The target is an anti-sigma factor antagonist from Paenibacillaceae.

Target sequence: MFTYRLELIGQQITVYCEGDIDIDAGDTFEEQLEPELSEASNIILNLGAVQFVDSSGIGLLIKLVQDLQEQERQVWIEQTQPEVMEVFQLLQLDEILGKDTFR

Starting antibody Fv, with each chain numbered sequentially: VH: EVQLVQSGAEVKKPGSSVKVSCKASGGSFRLSFISWVRQAPGQGLEWMGVILPVTGATNYAQKFQGRVTITADESTSTAYMELSSLRSEDTAVYYCARENLVYPDEHSWGQGTLVTVSS VL: NFMLTQPHSVSESPGKTVTISCTRSSGNIRSYPVQWYQQRPGSAPTTVIYENSKRPSGVPDRFSGSIDSSSNSASLTISGLKTEDEADYYCQSHEDVFLYYVFGGGTKLTVL

Predicted structure:
């Protein structure tokens, strides 16, 4: 089950993601998370408590990040766990989203 | 509307190779998984491999490892499957199938390409 | 690797409901989305369910998909059966995200 909490510091929102980013996370991403980010200039997606992603979850992440980038927002992904990072590396997600997205 | 159009039927001799094309229209080709699936006469669907065109990442079923090569050309929105060292058991209809990584409702199947391997 | 096991055939009368099972041999059925394909004789497959329970545009709502973690299985349910539903039905899932796909053996649905 996917959950998150937000932390606002100045003009930056950090999204502390937790659980699994998978097929069941879609409504949370689209109906709760995305609306809450619409005003932020800088977004950090902290994946430190995300233990599993599937193909649906990767699609959700790509859509979120690309939508924000099209709105000229700055987005970073941080604290990705090793097992999830292996999936991201397999898909070359840094080429899809931009290499500077991961820090 | 996403569509996949495949190249026409082929008759091949044992020991030769075949290359089937799959041209996509509509939707995003770059972020689509393009799978190749074959179906021998009277048999079920058998997955051969997949490509993600944006990265060129591929994976092949173990049965076809070493004989199959899947490629993609983003400039023409076309995927290709090449199967080498053909034998009579490779006689089948070969399908491409598409699912989009970002827009999961974008599913389509090609019309199929009959490859007949006759001695 | 894993297998997806389907019954070889099912039959039912027009107007009735049929359920086709798809059991995953290892790994959790919930971990990777399940698709269902319909293949009428002489035709290419078409997608009737994606992501466990979602229908592509144009697929009637009498087609439904579900997952059951306790039996580690997926199900395709077709209500209000019509003679046009007579086809082969395949489930499909994957492992390691998207790079290893597995099809079930297929189920022939006969509408009597």
């Amino acid at each position: 089950m996917f959950t998150y909490r937000l932390e606002l510091i100045g003009q930056q929102i950090t999204v502390y993601c937790e659980g699994d980013i998978d097929i069941d996370a879609g409504d949370t991403f689209e109906e709760q998370l995305e609306p809450e980010l619409s005003e932020a200039s800088n977004i950090i997606l902290n994946l430190g408590a995300v233990q599993f992603v599937d193909s649906s979850g990767i699609g959700l992440l790509i859509k979120l990040v690309q939508d924000l980038q099209e709105q000229e927002r700055q987005v970073w992904i941080e604290q990705t766990q090793p097992e999830v990072m292996e999936v991201f590396q397999l898909l070359q997600l840094d080429e899809i989203l931009g290499k500077d997205t991961f820090r | 509307e996403v569509q996949l159009v495949q190249s026409g039927a082929e008759v091949k001799k044992p020991g030769s190779s075949v290359k089937v094309s799959c041209k996509a229209s509509g939707g995003s080709f770059r972020l689509s998984f393009i799978s190749w699936v074959r179906q021998a006469p009277g048999q079920g669907l058998e997955w051969m491999g997949v490509i993600l065109p944006v990265t060129g990442a591929t994976n092949y079923a173990q049965k076809f490892q070493g004989r199959v090569t899947i490629t993609a050309d983003e400039s023409t929105s076309t995927a290709y499957m090449e199967l080498s060292s053909l034998r009579s058991e490779d006689t089948a209809v070969y399908y491409c199938a598409r699912e989009n990584l970002v827009y999961p409702d974008e599913h389509s199947w090609g019309q199929g390409t009959l490859v007949t391997v006759s001695s | 690797n894993f297998m997806l096991t389907q019954p070889h055939s099912v039959s039912e009368s027009p107007g009735k409901t049929v359920t086709i099972s798809c059991t995953r041999s290892s790994g959790n059925i919930r971990s990777y989305p399940v698709q269902w394909y319909q293949q009428r004789p002489g035709s290419a497959p078409t997608t009737v369910i994606y992501e466990n329970s979602k229908r592509p545009s144009g697929v009637p709502d009498r087609f439904s998909g579900s997952i059951d973690s306790s039996s580690n299985s997926a199900s395709l349910t077709i209500s209000g059966l019509k003679t046009e539903d007579e086809a082969d039905y395949y489930c499909q899932s994957h492992e390691d995200v998207f790079l290893y796909y597995v099809f079930g053996g297929g189920t022939k649905l006969t509408v009597l």

All structures and outcomes here are computed rather than measured, so every effect on binding is a prediction.

## Round 1

Heavy-chain Leu31 to Ile (CDR-H1) and Thr55 to Leu (CDR-H2) are together strongly disfavored by the calculation. In the starting design, both residues rest against target Ile96, and heavy-chain Thr55 also meets target Gln92. The variant cannot be placed reliably on the target, so neither mutation can be singled out. The starting design is kept.

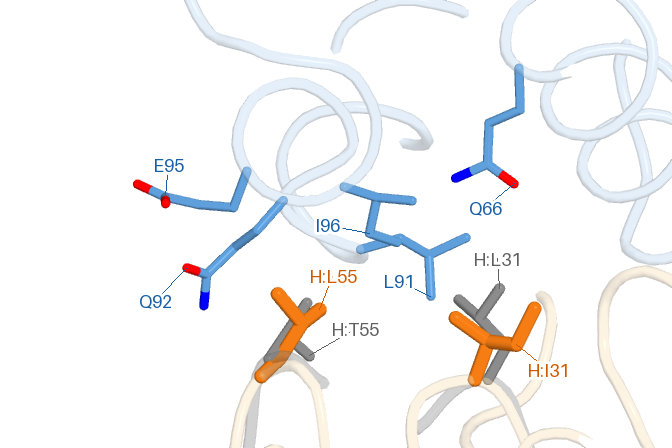
Heavy-chain Thr55 to Leu and Leu31 to Ile, with old side chains gray, new ones orange, and target residues, including Gln92 and Ile96, blue. Only one of the repeated predictions is pictured each time, with dashes for its possible hydrogen bonds; the text goes by what most predictions agree on, which may be fewer bonds.

## Round 2

Heavy-chain Tyr103 to Phe (CDR-H3) leaves predicted binding about the same and is not kept. The tyrosine only grazes target Lys63, and phenylalanine, which lacks the hydroxyl, makes no lasting contact. Light-chain Phe98 gains a contact with target Ser55, without evident benefit.

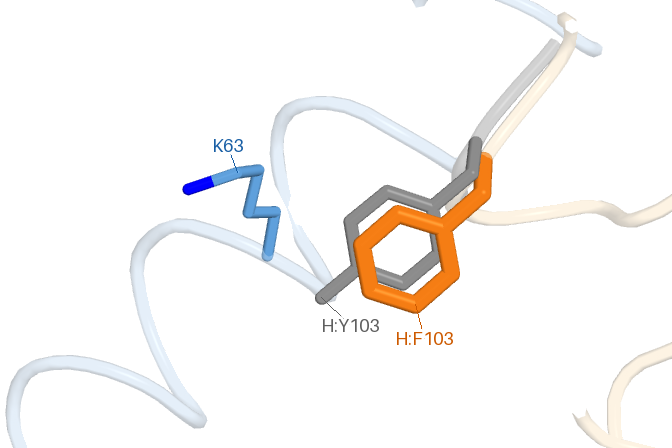
Heavy-chain Tyr103 to Phe, with target Lys63.

## Round 3

For heavy-chain Tyr103 to Arg with light-chain Tyr32 to Trp (CDR-L1), the predicted effect is neutral. The arginine finds no stable partner, while the tryptophan lies against target Asp54 where the tyrosine met Phe52. One contact appears to stand in for another, and neither mutation is carried forward.

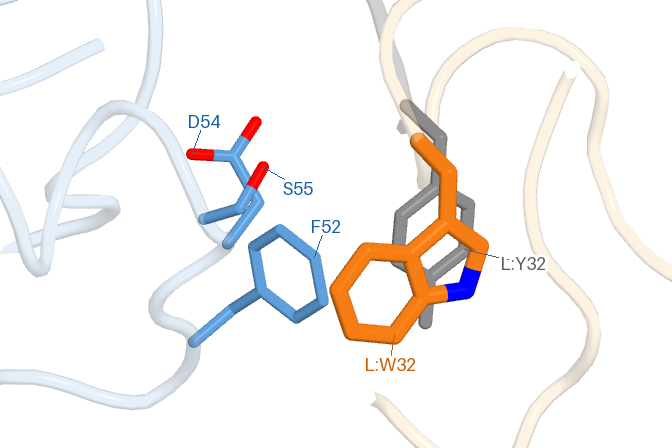
Light-chain Tyr32 to Trp, with target Phe52, Asp54 and Ser55.

## Round 4

Heavy-chain Tyr103 to Lys makes no appreciable difference to the calculation, and the starting design remains the best design so far. The faint contact with target Lys63 disappears. With both aromatic and positively charged replacements tolerated, this position seems to contribute little.

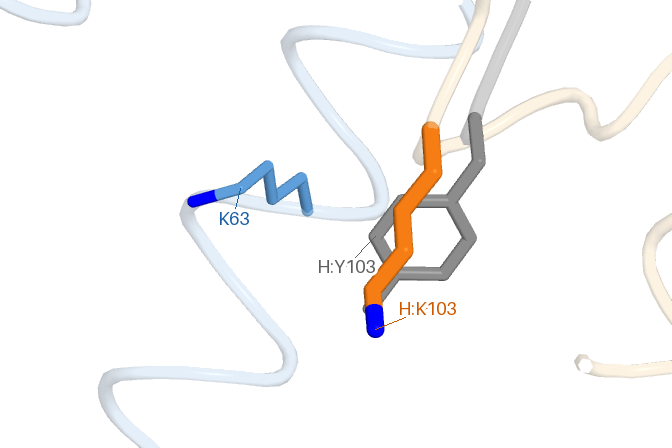
Heavy-chain Tyr103 to Lys, with target Lys63.

## Round 5

With light-chain Ser31 to Arg (CDR-L1) and Val97 to Pro (CDR-L3), the design is predicted to bind more tightly and becomes the best design so far. The short serine only brushes target Phe52 and Asp54, whereas the arginine lies against Phe52 and forms a salt bridge with target Asp20. The valine has no lasting contact, but the proline meets target Leu90, and neighboring light-chain Phe98 gains target Ser55 and Val87.

Arginine offers both reach and a complementary charge, and proline may hold CDR-L3 in a useful shape. Either or both could account for the gain.

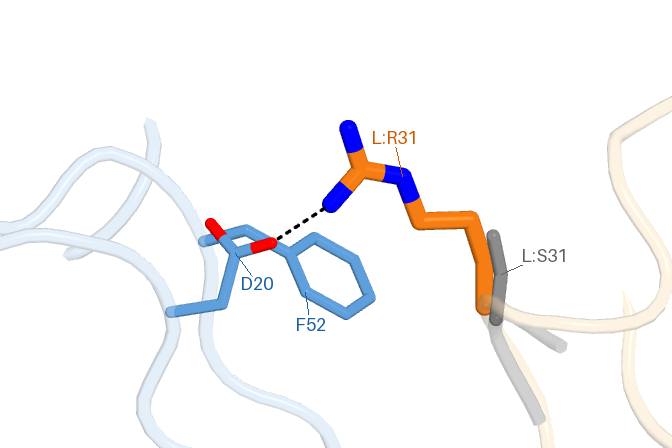
Light-chain Ser31 to Arg, with target Asp20 and Phe52.

## Round 6

Heavy-chain Leu31 to Phe has a negative predicted effect and is not adopted. The ring keeps the contact with target Ile96 and extends to Ile62, and heavy-chain Thr55 gains a hydrogen bond to the backbone of target Leu91. However, heavy-chain Val102 loses target Lys63. The larger side chain may shift the neighboring loops, though the contacts do not clearly explain the decline.

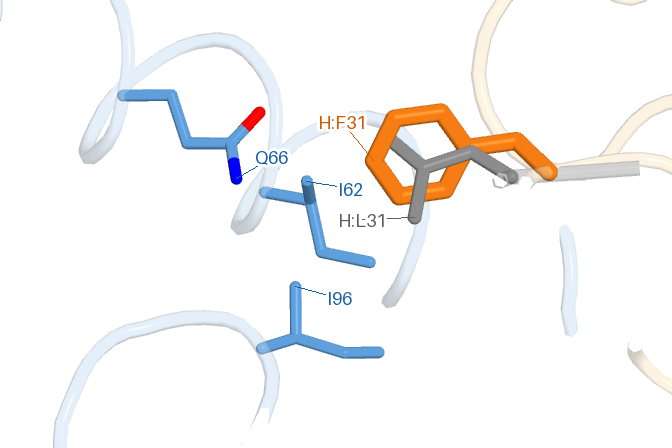
Heavy-chain Leu31 to Phe, with target Ile62, Gln66 and Ile96.

## Round 7

Light-chain Pro56 to Leu (CDR-L2) is neither favored nor disfavored by the calculation, so the round 5 design stands. Neither side chain engages the target. A salt bridge between light-chain Arg30 and target Asp24 is lost at no apparent cost, which suggests that it is dispensable.

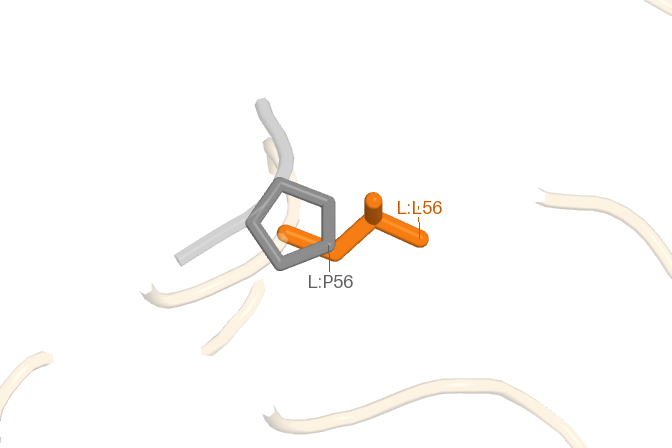
Light-chain Pro56 to Leu, with no target residue close enough to draw.

## Round 8

Heavy-chain Leu52 to Val (CDR-H2) and Tyr103 to Glu are combined with light-chain Arg31 to Val and Glu51 to Trp (CDR-L2). The variant is predicted to bind far more weakly and is discarded.

No dependable model of the complex emerges, leaving only the old contacts as a guide. The two heavy-chain residues touch the target lightly. By contrast, light-chain Arg31 pairs with target Asp20, and light-chain Glu51 sits against target Ile23 while hydrogen bonding to Ser56. Removing these polar partners and introducing a bulky indole are plausible causes, but neither is tested alone.

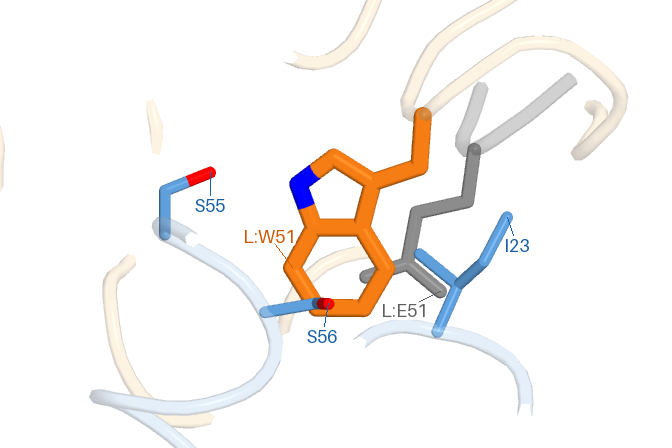
Light-chain Glu51 to Trp, with target Ile23, Ser55 and Ser56.

## Round 9

Heavy-chain Phe33 to Met (CDR-H1) with Leu52 to Tyr is disfavored by the calculation, and both are dropped. The phenylalanine rests on target Leu91, a contact that methionine does not maintain. The tyrosine takes up Leu91, which the leucine only skims, but heavy-chain Leu101 in CDR-H3 loses target Ile58 and Gly59. Supplying the aromatic ring from a different loop may disturb the fit nearby.

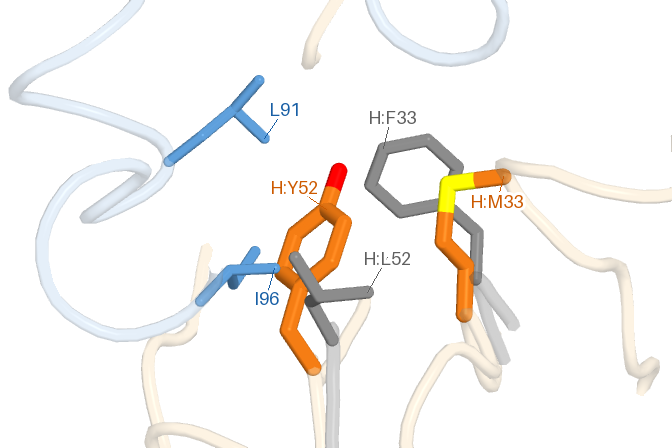
Heavy-chain Leu52 to Tyr and Phe33 to Met, with target Leu91 and Ile96.

## Round 10

For heavy-chain Leu31 to Met and Thr55 to Lys with light-chain Arg31 to Asp and Phe98 to Asn (CDR-L3), the predicted effect is strongly negative. None is kept.

The variant has no reliable bound arrangement, and several causes are possible. Aspartate puts a like charge where arginine pairs with target Asp20. Asparagine removes a ring that covers target Ser55, Val87 and Leu91. Both heavy-chain mutations alter residues touching target Ile96, and the lysine brings charge to that nonpolar surface.

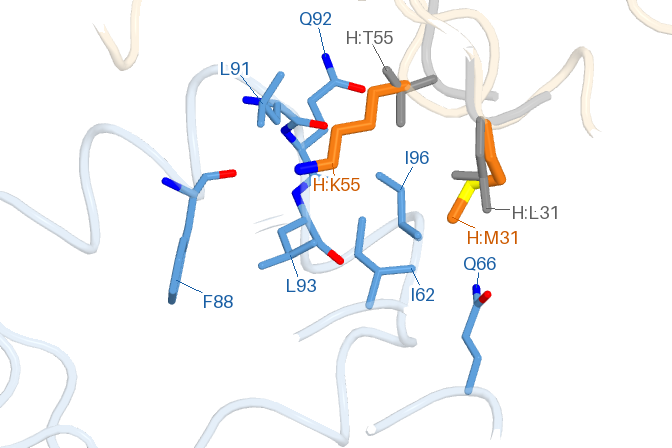
Heavy-chain Thr55 to Lys and Leu31 to Met in superimposed models, with target residues including Leu91, Gln92 and Ile96.

## Round 11

Heavy-chain Leu52 to Val and Leu101 to Met, together with light-chain Arg31 to Tyr and Tyr32 to Leu, give a design predicted to bind more weakly. The round 5 design remains the best design so far.

Heavy-chain Leu101 fits against target Ile58, Gly59 and Ile62, which the flexible methionine only grazes, and the new valine stays marginal near target Leu91. Light-chain Tyr31 keeps target Phe52 but cannot form the Asp20 salt bridge, and light-chain Leu32 loses hold of the target. Elsewhere, heavy-chain Thr55 gains a hydrogen bond to target Gln92, while light-chain Arg30 loses target Asp24. Looser packing and lost charge pairing may both contribute.

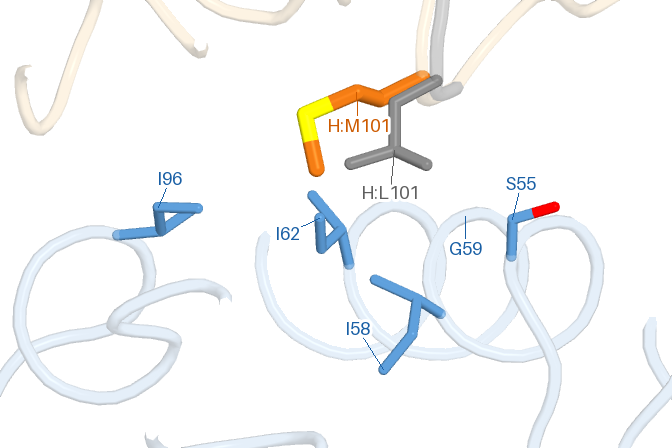
Heavy-chain Leu101 to Met, with target residues including Ile58, Gly59 and Ile62.

## Round 12

Heavy-chain Leu31 to Phe, Thr58 to Lys (CDR-H2) and Asp105 to Glu (CDR-H3), with light-chain Phe98 to Leu, are favored by the calculation. All four are carried forward.

Heavy-chain Phe31 again spans target Ile62 and Ile96, while heavy-chain positions 58 and 105 make no persistent contact before or after. Light-chain Leu98 meets target Leu90 instead of Ser55, Val87 and Leu91. Light-chain Tyr32 and Leu99 lose target Phe52 and Leu91, respectively. Because heavy-chain Phe31 alone is disfavored in round 6, the other mutations presumably accommodate or outweigh it. The contacts do not show how.

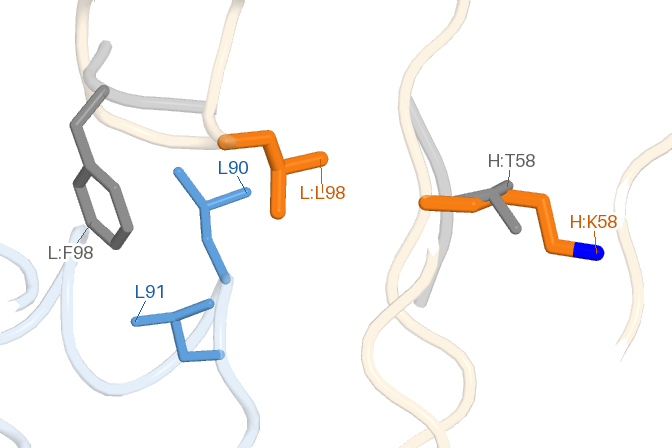
Light-chain Phe98 to Leu and heavy-chain Thr58 to Lys in superimposed models, with target Leu90 and Leu91.

## Round 13

With heavy-chain Thr55 to Met and Val102 to Glu (CDR-H3), plus light-chain His94 to Leu and Asp96 to Tyr (both CDR-L3), the design is predicted to bind much more weakly and is set aside.

Beforehand, heavy-chain Thr55 hydrogen bonds to target Gln92 and touches Ile96, and heavy-chain Val102 lies against target Ile62 and Lys63. Light-chain His94 brushes target Ser55, and light-chain Asp96 meets target Asp54. The variant cannot be positioned with confidence. Losing the threonine hydroxyl or placing a charge beside target Ile62 could be responsible, as could the light-chain mutations.

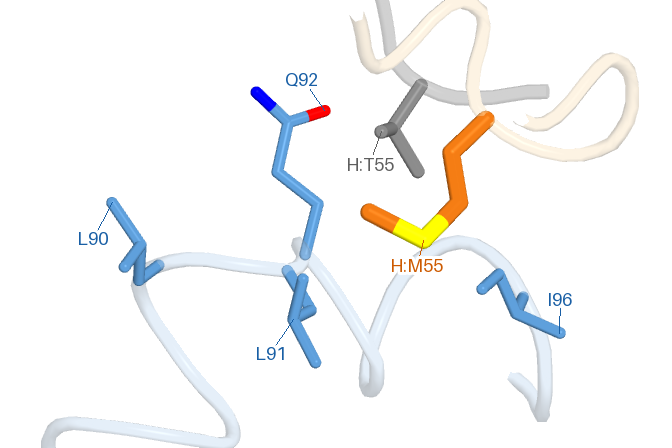
Heavy-chain Thr55 to Met, with target Leu90, Leu91, Gln92 and Ile96.

## Round 14

Heavy-chain Pro53 to Ala (CDR-H2) joins light-chain Asn28 to Leu (CDR-L1), Pro56 to Leu and Leu99 to Thr (CDR-L3). The predicted effect is positive, making this the best design so far.

The first three positions have no stable target contact in either form, and light-chain position 99 trades a glancing contact with target Ser55 for one with Leu90. The clearer change is indirect: light-chain Pro97 gains target Ser55 and Leu91, although light-chain Arg30 loses its salt bridge to target Asp24. CDR-L3 may be better seated, but no single mutation can be credited.

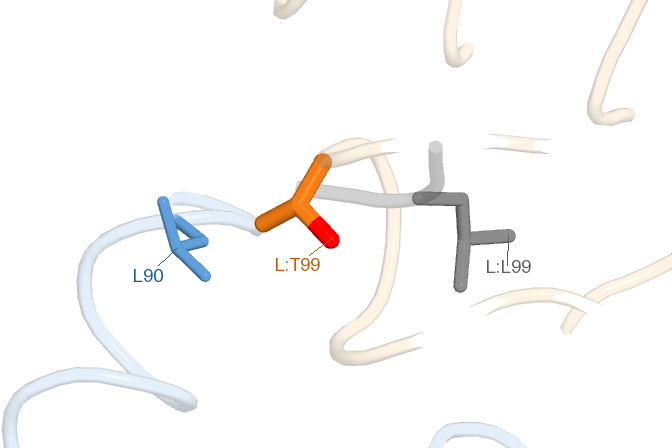
Light-chain Leu99 to Thr in superimposed models, with target Leu90.

## Round 15

Light-chain Tyr100 to Asn (CDR-L3) is favored by the calculation and is kept. Neither residue makes a lasting contact with the target, so the contacts do not explain the gain. The smaller side chain may give the surrounding loop room to settle.

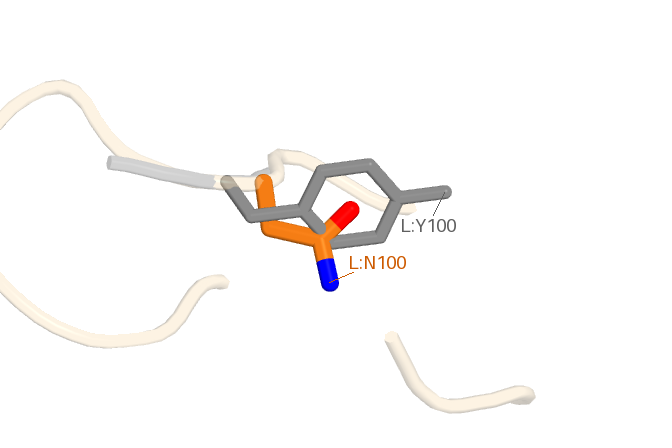
Light-chain Tyr100 to Asn, with no target residue near enough to show.

## Round 16

Heavy-chain Phe31 to Leu and Ala53 to Pro, with light-chain Arg31 to Ser and Pro97 to Phe, have a strongly negative predicted effect, and the round 15 design is retained.

The first three mutations restore starting residues. Heavy-chain position 31 moves from target Ile62 to Ile96, and light-chain Ser31 gives up target Phe52 for a faint touch on Asp54. Light-chain Phe97 keeps target Ser55 and Leu91 but not Val87. Heavy-chain Leu52 and Leu101 both lose target Leu91, and the latter also exchanges target Ser55 for Ile58. The losses span both chains, suggesting a broadly poorer fit.

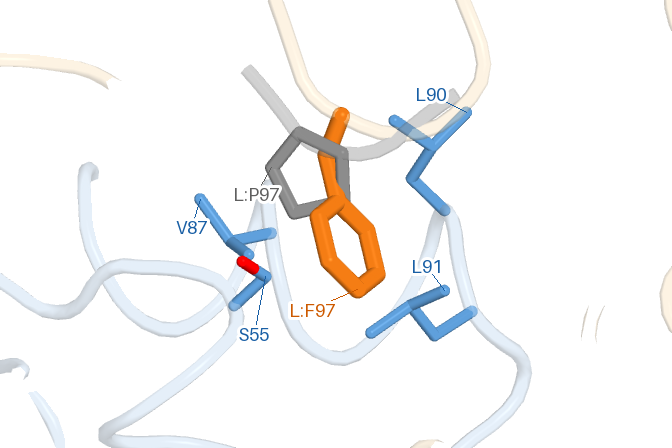
Light-chain Pro97 to Phe, with target Ser55, Val87, Leu90 and Leu91.

## Final design

The best design overall is that of round 15, which accumulates the mutations of rounds 5, 12, 14 and 15. It is predicted to bind far more tightly than the starting design, and its interface is modeled with confidence.

Final sequence: VH: EVQLVQSGAEVKKPGSSVKVSCKASGGSFRFSFISWVRQAPGQGLEWMGVILAVTGAKNYAQKFQGRVTITADESTSTAYMELSSLRSEDTAVYYCARENLVYPEEHSWGQGTLVTVSS VL: NFMLTQPHSVSESPGKTVTISCTRSSGLIRRYPVQWYQQRPGSAPTTVIYENSKRLSGVPDRFSGSIDSSSNSASLTISGLKTEDEADYYCQSHEDPLTNYVFGGGTKLTVL

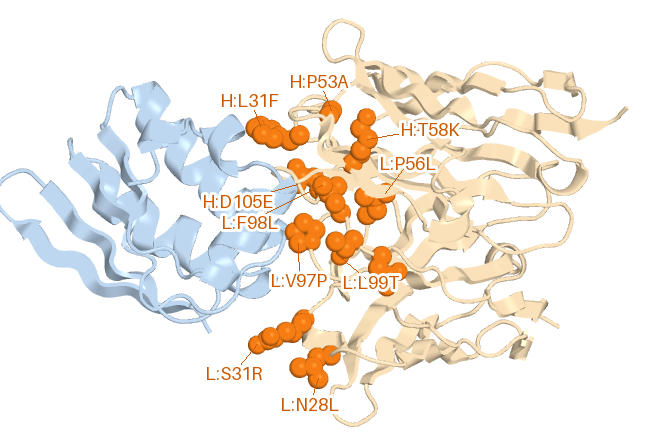
The final complex, with the target pale blue, the binder pale orange and side chains that differ from the start as orange spheres.

## What the predictions favor

The predictions favor mostly nonpolar side chains against the target's helices. Target Leu91 is central, surrounded by heavy-chain Phe33, Leu52 and Leu101 and light-chain Pro97 and Leu98. Heavy-chain Phe31, Leu101 and Val102 cover target Ile62, and the compact heavy-chain Val54 and Thr55 cover target Ile96, with the threonine also meeting Gln92.

Elsewhere, the favored designs keep light-chain Pro33 and Glu51 against target Ile23, with the glutamate accepting a hydrogen bond from target Ser56. They also carry a long arginine at light-chain position 31 against target Phe52, although its salt bridge to Asp20 is absent from the final model. Heavy-chain position 103 tolerates aromatic or basic residues, and positions without direct contact can still matter, as light-chain Asn100 shows.

The changes to avoid are inferred from combined mutations and are therefore less certain. Every variant with a larger residue at heavy-chain position 55 is strongly disfavored, and every replacement of light-chain Arg31 accompanies weaker predicted binding. The calculations also caution against a bulky ring at light-chain position 51, methionine at heavy-chain position 33 or 101, and polar or charged residues at heavy-chain position 102 or light-chain position 98.